# Nanobody design against a Myxococcia MarR regulator

The target is a MarR family transcriptional regulator from Myxococcia, or possibly one domain of it. The site lies on helices near the start of the chain and mixes aromatic, aliphatic and charged side chains.

Target sequence: MAMDWIEKLVESWTREEPTVNFASVPAMIRLARLGTLFEIFQHDVLEPFELTPGDYAVLAVLATHHRSGQPGALNPSRLHGQLRRSSGGMTKIMKRLEGAELIERTRDPEDGRGMLVTLTPRGLALHDRVFRAFGAASSRLLAPLSGEEQAELNRALKRTLDTLDAFEASGSRSRESRSSTT

Starting nanobody (VHH): QVQLVESGGGLVQTGDSLRLSCAASGRILIIYAMGWFRQAPGKERELVAAILVDVGIPYYADFAKGRFTISRDNAKNMLYLRMSSLKPEDTAVYYCAALLRESDPDEAENYDYWGQGTQVTVSS

The predicted pose of the binder on its target:
Amino acid sequence: MAMDWIEKLVESWTREEPTVNFASVPAMIRLARLGTLFEIFQHDVLEPFELTPGDYAVLAVLATHHRSGQPGALNPSRLHGQLRRSSGGMTKIMKRLEGAELIERTRDPEDGRGMLVTLTPRGLALHDRVFRAFGAASSRLLAPLSGEEQAELNRALKRTLDTLDAFEASGSRSRESRSSTT
Amino acid sequence: QVQLVESGGGLVQTGDSLRLSCAASGRILIIYAMGWFRQAPGKERELVAAILVDVGIPYYADFAKGRFTISRDNAKNMLYLRMSSLKPEDTAVYYCAALLRESDPDEAENYDYWGQGTQVTVSS
Repeated sequence: MAMDWIEKLVESWTREEPTVNFASVPAMIRLARLGTLFEIFQHDVLEPFELTPGDYAVLAVLATHHRSGQPGALNPSRLHGQLRRSSGGMTKIMKRLEGAELIERTRDPEDGRGMLVTLTPRGLALHDRVFRAFGAASSRLLAPLSGEEQAELNRALKRTLDTLDAFEASGSRSRESRSSTT
Repeated sequence: QVQLVESGGGLVQTGDSLRLSCAASGRILIIYAMGWFRQAPGKERELVAAILVDVGIPYYADFAKGRFTISRDNAKNMLYLRMSSLKPEDTAVYYCAALLRESDPDEAENYDYWGQGTQVTVSS
């Protein structure tokens, strides 16, 4: 059986550095590729709705709060924190969503200096349509995998996510030190 | 759909350096890896070097190690091959190619998109 790219890379590196353990590198390379493919998937689902992934993330967070019976409104700092985006990127998203009348800002009745961000009825309706589109598209994307295979994937991804989150909590202090790009 | 256009070939002398460029356009996010192949008259296409697009990790054929450098400019969607210490046996048509799926990088048949090629001729 011919070796694939990743197998050839690991073989070459092991010859050059026989004492280094490269066993985890294939998974890390594949995670990077899966990230790119997921971006394509998100873009393809969102394009008919003229939303970016960042646009939809704001709508989704606000919709979740709306449905939980809490006031469907969040102050900008909490919204930024839940989305883990830079302040500059968030400002651009908020302006676009306000201009499209999908969100609005209102005065915080509990904090006279504060403002809250909430979904408009138009924003909630759009979110719901996009949410259903994601569900349908996800089912189509993963249909070649059996239900058991999808469950195995989900367990592996959850374990990996927990591991990376624990590493970030224990060692990494700055978002800039992670240097991730979108 | 991906389009690849090579440039930078030409006639050079033994010992010279040359940089090939490949402009990628279209739906480039689907590309897993990009590579340079070469084909001398009467020979099969052979891999020179390839690079994983998402992480920038290169892979080189043995003859290219130490003399050739593959690189990619993500912002411009450009692939480069810098060739140094050129020899007459490096004379070939050089092709840019795109691989959409994780597979054997040495197998030309695995690559889904190809440029039209650029001639490199190294005289004695």

All structures and binding effects here are computed, and none comes from an experiment. Numbering runs sequentially along each chain, without an antibody scheme. Each mutant adds script-chosen swaps to the template, the best design so far, and is compared with it.

## D54G and S103G

Together, D54G and S103G are predicted to destabilize the complex. Asp54 in the binder's CDR2 forms a salt bridge with target Arg33 and a hydrogen bond to target Thr36, while glycine makes no lasting contact. In CDR3, Gly103 keeps serine's backbone hydrogen bond with target Trp5. The missing aspartate is the likelier cause, though glycine may also loosen either loop.

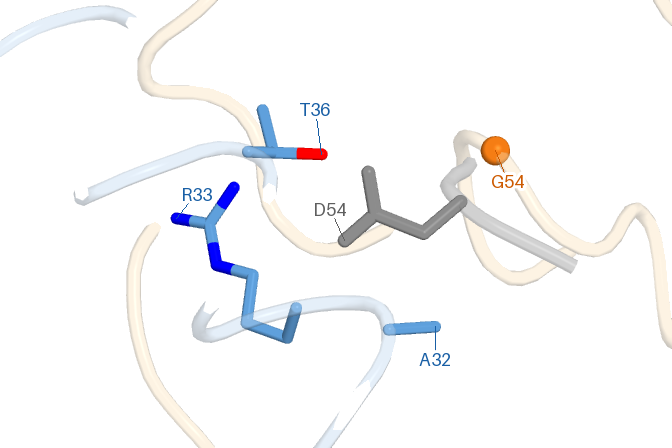
D54G, with the old side chain in gray, the new in orange, and target Ala32, Arg33 and Thr36 in blue. Only one of the repeated predictions is pictured each time, with dashes for its possible hydrogen bonds; a bond that most other predictions lack is treated as absent in the text.

## L52I and E102Q

The L52I and E102Q mutant is predicted to destabilize the complex greatly. In the template, CDR2 Leu52 rests against target Trp5 and Ile29, and CDR3 Glu102 pairs with target Arg30. The mutant cannot be placed reliably, so altered branching and lost charge are only possible explanations.

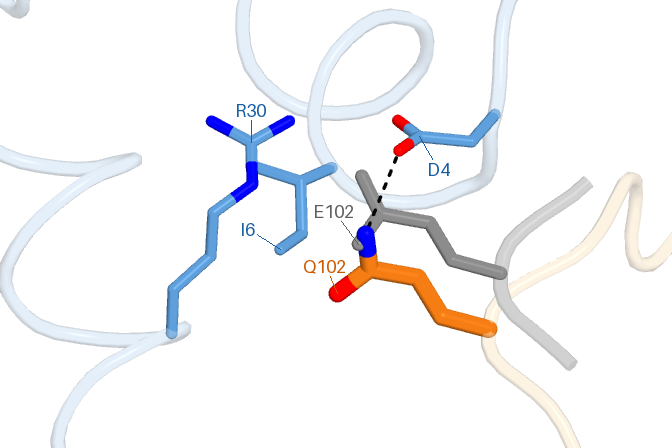
E102Q beside target Asp4, Ile6 and Arg30.

## I30L and E102A

Swapping in I30L and E102A is predicted to destabilize the complex. In CDR1, Leu30 keeps the backbone hydrogen bond to target Arg33 and also reaches target Ile40. Binder Ala102 removes a like charge near target Asp4 but gives up the salt bridge to target Arg30, which may matter more.

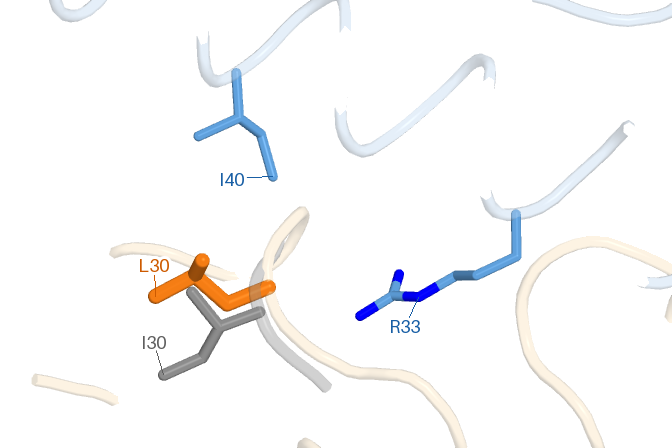
I30L with target Arg33 and Ile40.

## L29K and I57M

With L29K and I57M, predicted stability is about the same, and the template stays. CDR1 Lys29 lies against target Ile40 as leucine does, presumably through its hydrocarbon stem. CDR2 Met57 retains isoleucine's contacts with target Trp13 and Ile29, though not Leu9.

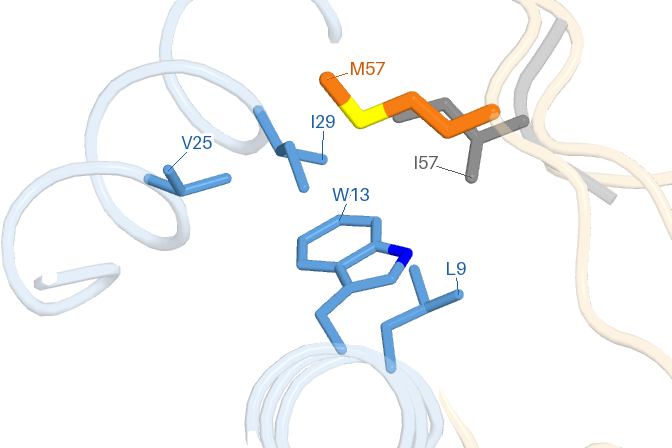
I57M among target Leu9, Trp13, Val25 and Ile29.

## D54N, I57T and E102Q

Combining D54N, I57T and E102Q is predicted to destabilize the complex severely, and no dependable binding arrangement emerges. The amides neutralize the acids that pair with target Arg33 and Arg30, while threonine offers less nonpolar surface to target Leu9, Trp13 and Ile29. Any of these could contribute.

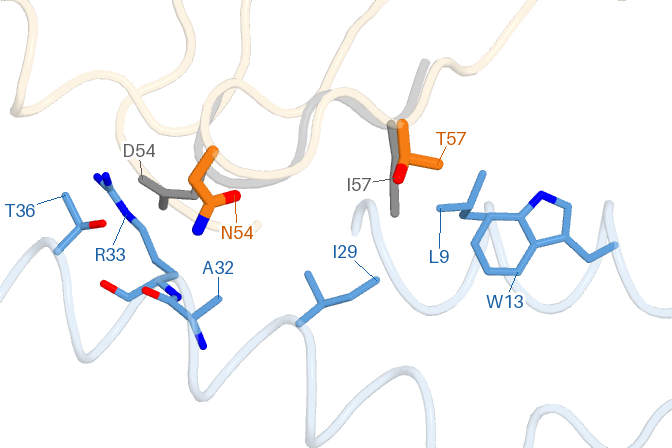
D54N and I57T with target Leu9, Trp13, Ile29, Ala32, Arg33 and Thr36.

## L29Y and D54T

The pair L29Y and D54T is predicted to destabilize the complex. Binder Tyr29 still meets target Ile40, but binder Thr54 only touches target Ala32, losing aspartate's links to Arg33 and Thr36. The salt bridge from binder Arg27 to target Asp44 also disappears. These polar losses plausibly explain the decline.

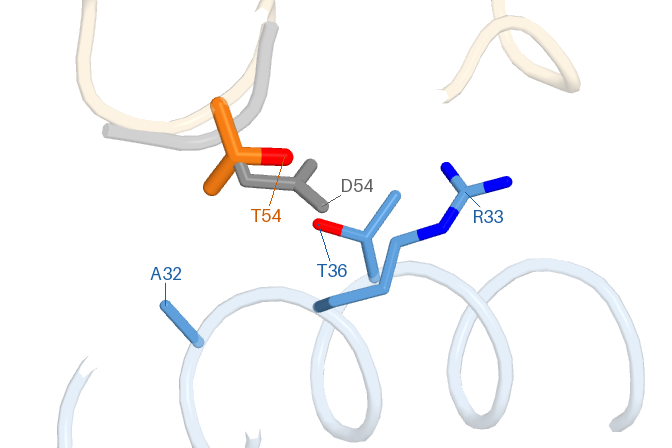
D54T next to target Ala32, Arg33 and Thr36.

## L29A, L52F and Y59Q

Together, L29A, L52F and Y59Q are predicted to stabilize the complex, and this mutant becomes the template. Binder Phe52 contacts target Leu9 and Ile29, where leucine meets Trp5 and Ile29. Binder Gln59 keeps tyrosine's contact with target Leu9 but not Trp5 or Lys8, and binder Ala29 still reaches target Ile40. The phenyl ring may fill the hydrophobic patch better, although its effect is not isolated.

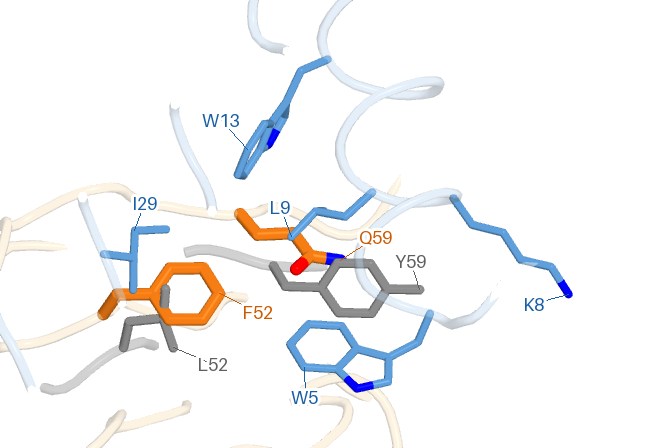
L52F and Y59Q with target Trp5, Lys8, Leu9, Trp13 and Ile29.

## Y32T, E102W and D104Y

The mutant carrying Y32T, E102W and D104Y is predicted to destabilize the complex sharply. In the template, CDR1 Tyr32 lies against target Arg33, both CDR3 acids touch target Trp5, and binder Glu102 pairs with target Arg30. Bulky neutral rings may fit poorly in place of those acids, but the modelled placement is too uncertain to tell.

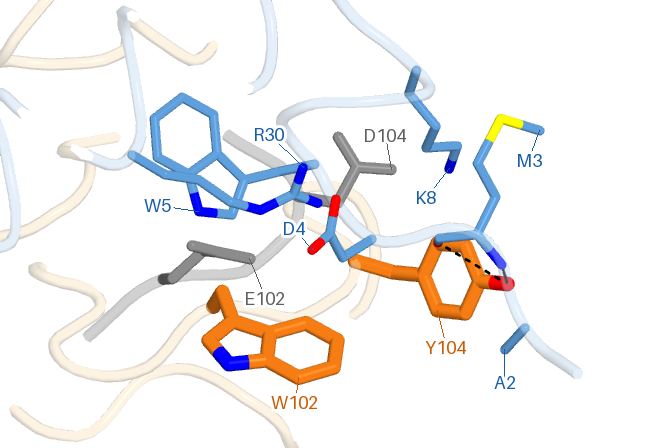
E102W and D104Y near target Asp4, Trp5, Lys8 and Arg30.

## I30R and E102D

Swapping in I30R and E102D is predicted to stabilize the complex, and both carry forward. The binder's new Arg30 keeps the backbone bond to target Arg33, lies along Ile40 and forms a salt bridge with Asp44. The shorter binder Asp102 still pairs with the target's Arg30 and adds a backbone hydrogen bond with target Trp5. Either swap could account for the gain, which comes even though binder Asp54 loses its salt bridge to target Arg33.

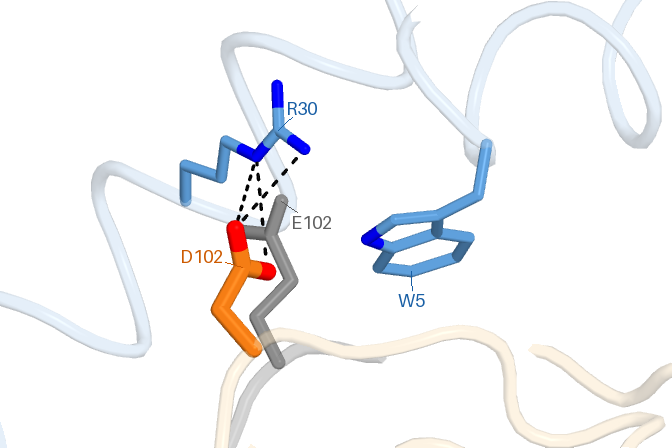
E102D with target Trp5 and Arg30.

## R30I, F52I and D54W

Combining R30I, F52I and D54W is predicted to destabilize the complex greatly. Binder Ile30 cannot pair with target Asp44, although binder Arg27 takes up that role. Binder Ile52 touches only target Trp5, whereas this template's phenylalanine also covers Leu9 and Ile29. Binder Trp54 stays against target Ala32 but lacks the hydrogen bond to Thr36. The losses probably add up.

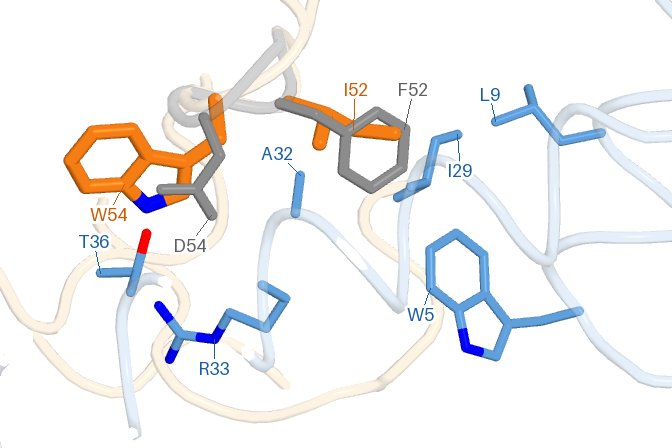
D54W and F52I with target Trp5, Leu9, Ile29, Ala32, Arg33 and Thr36.

## A33I, A50I and Q59Y

The swaps A33I, A50I and Q59Y are predicted to stabilize the complex and enter the template. Neither alanine has a lasting target contact, while CDR1 Ile33 grazes target Trp5 and CDR2 Ile50 grazes target Leu9. The restored binder Tyr59 rests on target Leu9 and Ser12. Glutamine's hydrogen bond to target Trp13 goes, but binder Pro58 gains a backbone bond to that residue. Several small improvements in fit may be acting together.

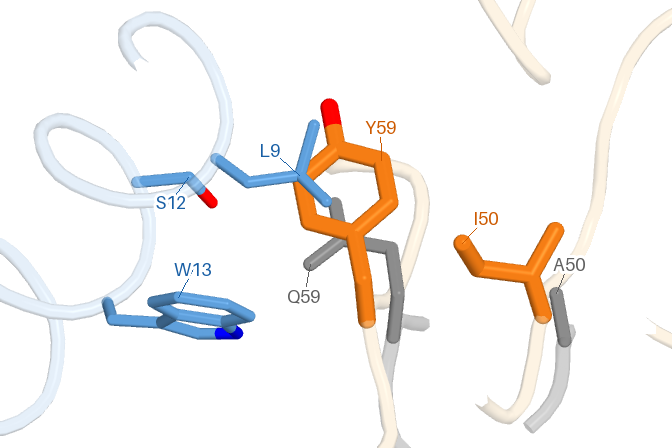
Q59Y and A50I beside target Leu9, Ser12 and Trp13.

## Y32L, S103M and P105L

For Y32L, S103M and P105L, the prediction is a large destabilization, with no trustworthy binding geometry. The template's Tyr32 lies against target Ile29 and Arg33, while its Pro105 rests on target Trp5 and its Ser103 brushes the same ring. Losing the aromatic face, or proline's restraint on CDR3, could be responsible.

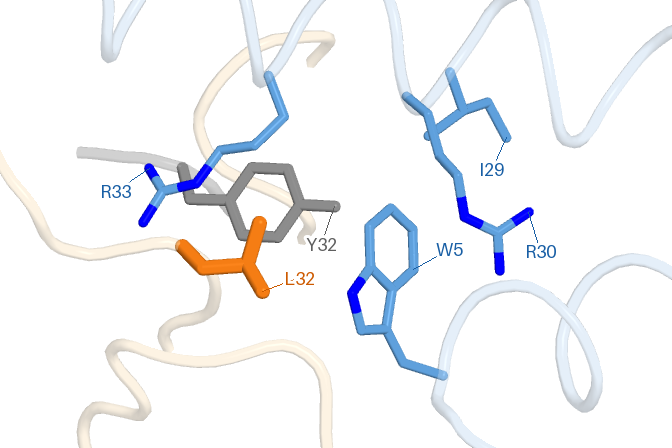
Y32L with target Trp5, Ile29, Arg30 and Arg33.

## Y32D, I50L and L100F

Together, Y32D, I50L and L100F are predicted to destabilize the complex severely. In the template, Ile50 only skims target Leu9, and CDR3 Leu100 makes a backbone hydrogen bond to target Arg33. Replacing binder Tyr32 with a small acid beside target Ile29 may be costly, but the mutant's position is too uncertain to confirm this.

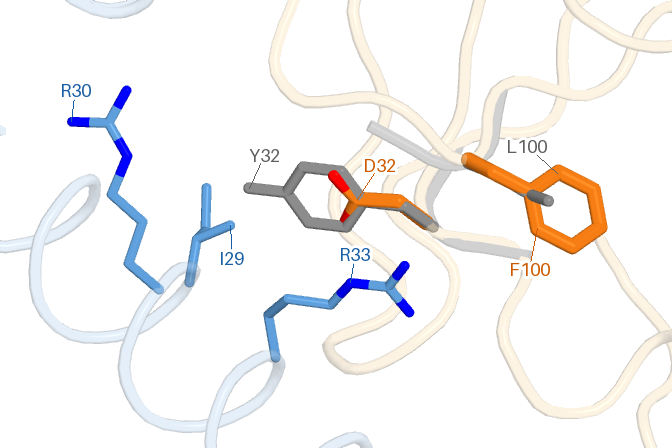
Y32D and L100F laid onto the template's pose, with target Ile29, Arg30 and Arg33.

## Y59W and D102Y

The Y59W and D102Y mutant is predicted to destabilize the complex. The nanobody shifts, and its Trp59 meets target Trp5 and Leu9 instead of Leu9 and Ser12. Binder Tyr102 hydrogen bonds to target Asp4 and Arg30 and touches Ile6, but lacks aspartate's salt bridge and hold on target Trp5. Binder Arg30 also loses its pairing with target Asp44. The new contacts apparently fail to compensate.

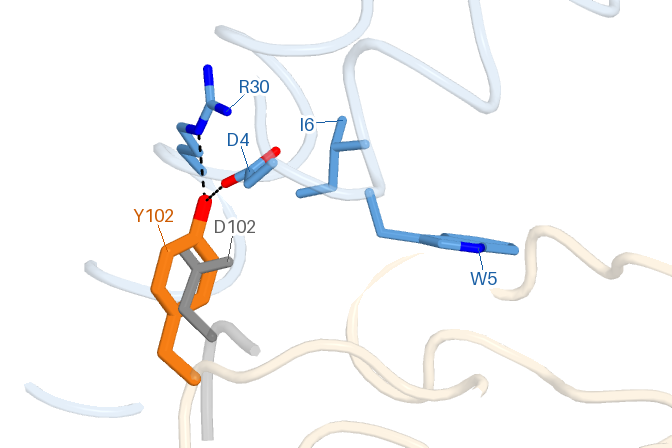
D102Y among target Asp4, Trp5, Ile6 and Arg30.

## S103Y and D104Q

S103Y with D104Q is predicted to leave stability essentially unchanged, so neither is kept. Binder Tyr103, like serine, hardly reaches target Trp5. Binder Gln104 stays against that ring but loses the salt bridge to target Lys8, suggesting that this charge pair is dispensable.

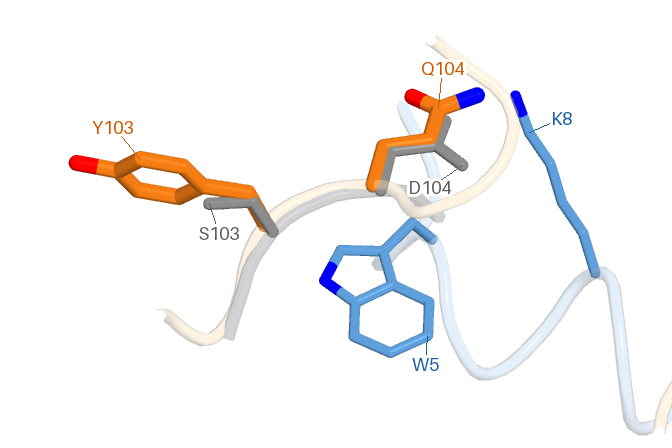
D104Q and S103Y with target Trp5 and Lys8.

## I31D and D102Q

Swapping in I31D and D102Q is predicted to destabilize the complex greatly and yields no reliable placement. The template's CDR1 Ile31 only brushes target Arg33, whereas its Asp102 engages target Trp5 and Arg30. Neutralizing that aspartate is a plausible cause, although the new CDR1 charge may also hurt.

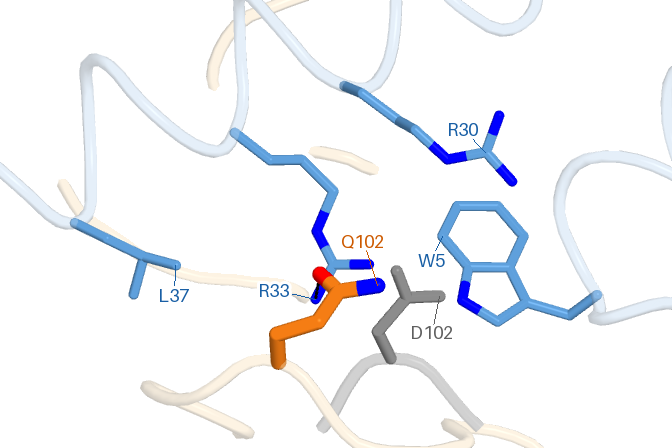
D102Q with target Trp5, Arg30, Arg33 and Leu37.

## L29A, I30R, A33I, A50I, L52F and E102D combined

The best design overall is the template established by A33I, A50I and Q59Y. With these six net swaps, it is predicted to form a far more stable complex than the starting nanobody, and its interface is modelled with confidence.

Final sequence: QVQLVESGGGLVQTGDSLRLSCAASGRIARIYIMGWFRQAPGKERELVAIIFVDVGIPYYADFAKGRFTISRDNAKNMLYLRMSSLKPEDTAVYYCAALLRDSDPDEAENYDYWGQGTQVTVSS

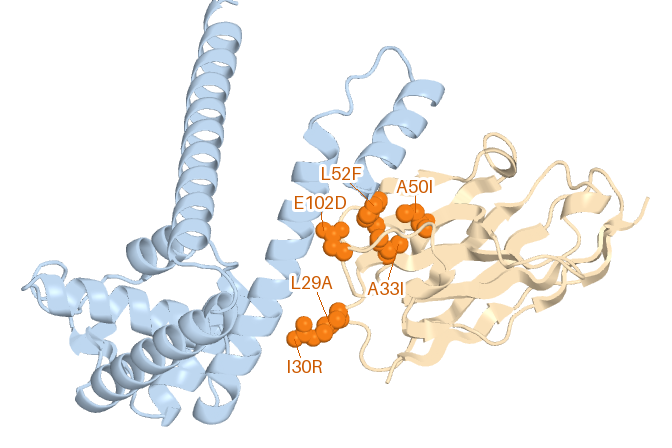
The whole final complex, with the target in pale blue, the binder in pale orange and side chains that differ from the start as orange spheres.

## What this target wants from a binder

Because swaps always come in groups, preferences at single positions are inferences. The predictions favor hydrophobic cover over target Trp5, Leu9, Trp13 and Ile29. The binder supplies it with aromatic rings at 32, 52 and 59, a nonpolar chain at 57 and proline at 105, with isoleucines at 33 and 50 possibly filling the margins.

Around that patch, they favor matched polar partners: arginine at binder 30 for target Asp44, aspartate at binder 54 for target Thr36, and an acid at binder 102 for target Arg30, with aspartate there also hydrogen bonding to target Trp5. Backbone bonds at binder Pro58 and Leu100, and a salt bridge from framework Lys65 to target Glu16, extend the modelled interface. Binder positions 29, 103 and 104 appear more tolerant.

The predictions argue against removing the binder's negative charge at 102, replacing its Asp54 or Tyr32, or putting isoleucine at 52. Every mutant containing one of those swaps is predicted to destabilize the complex.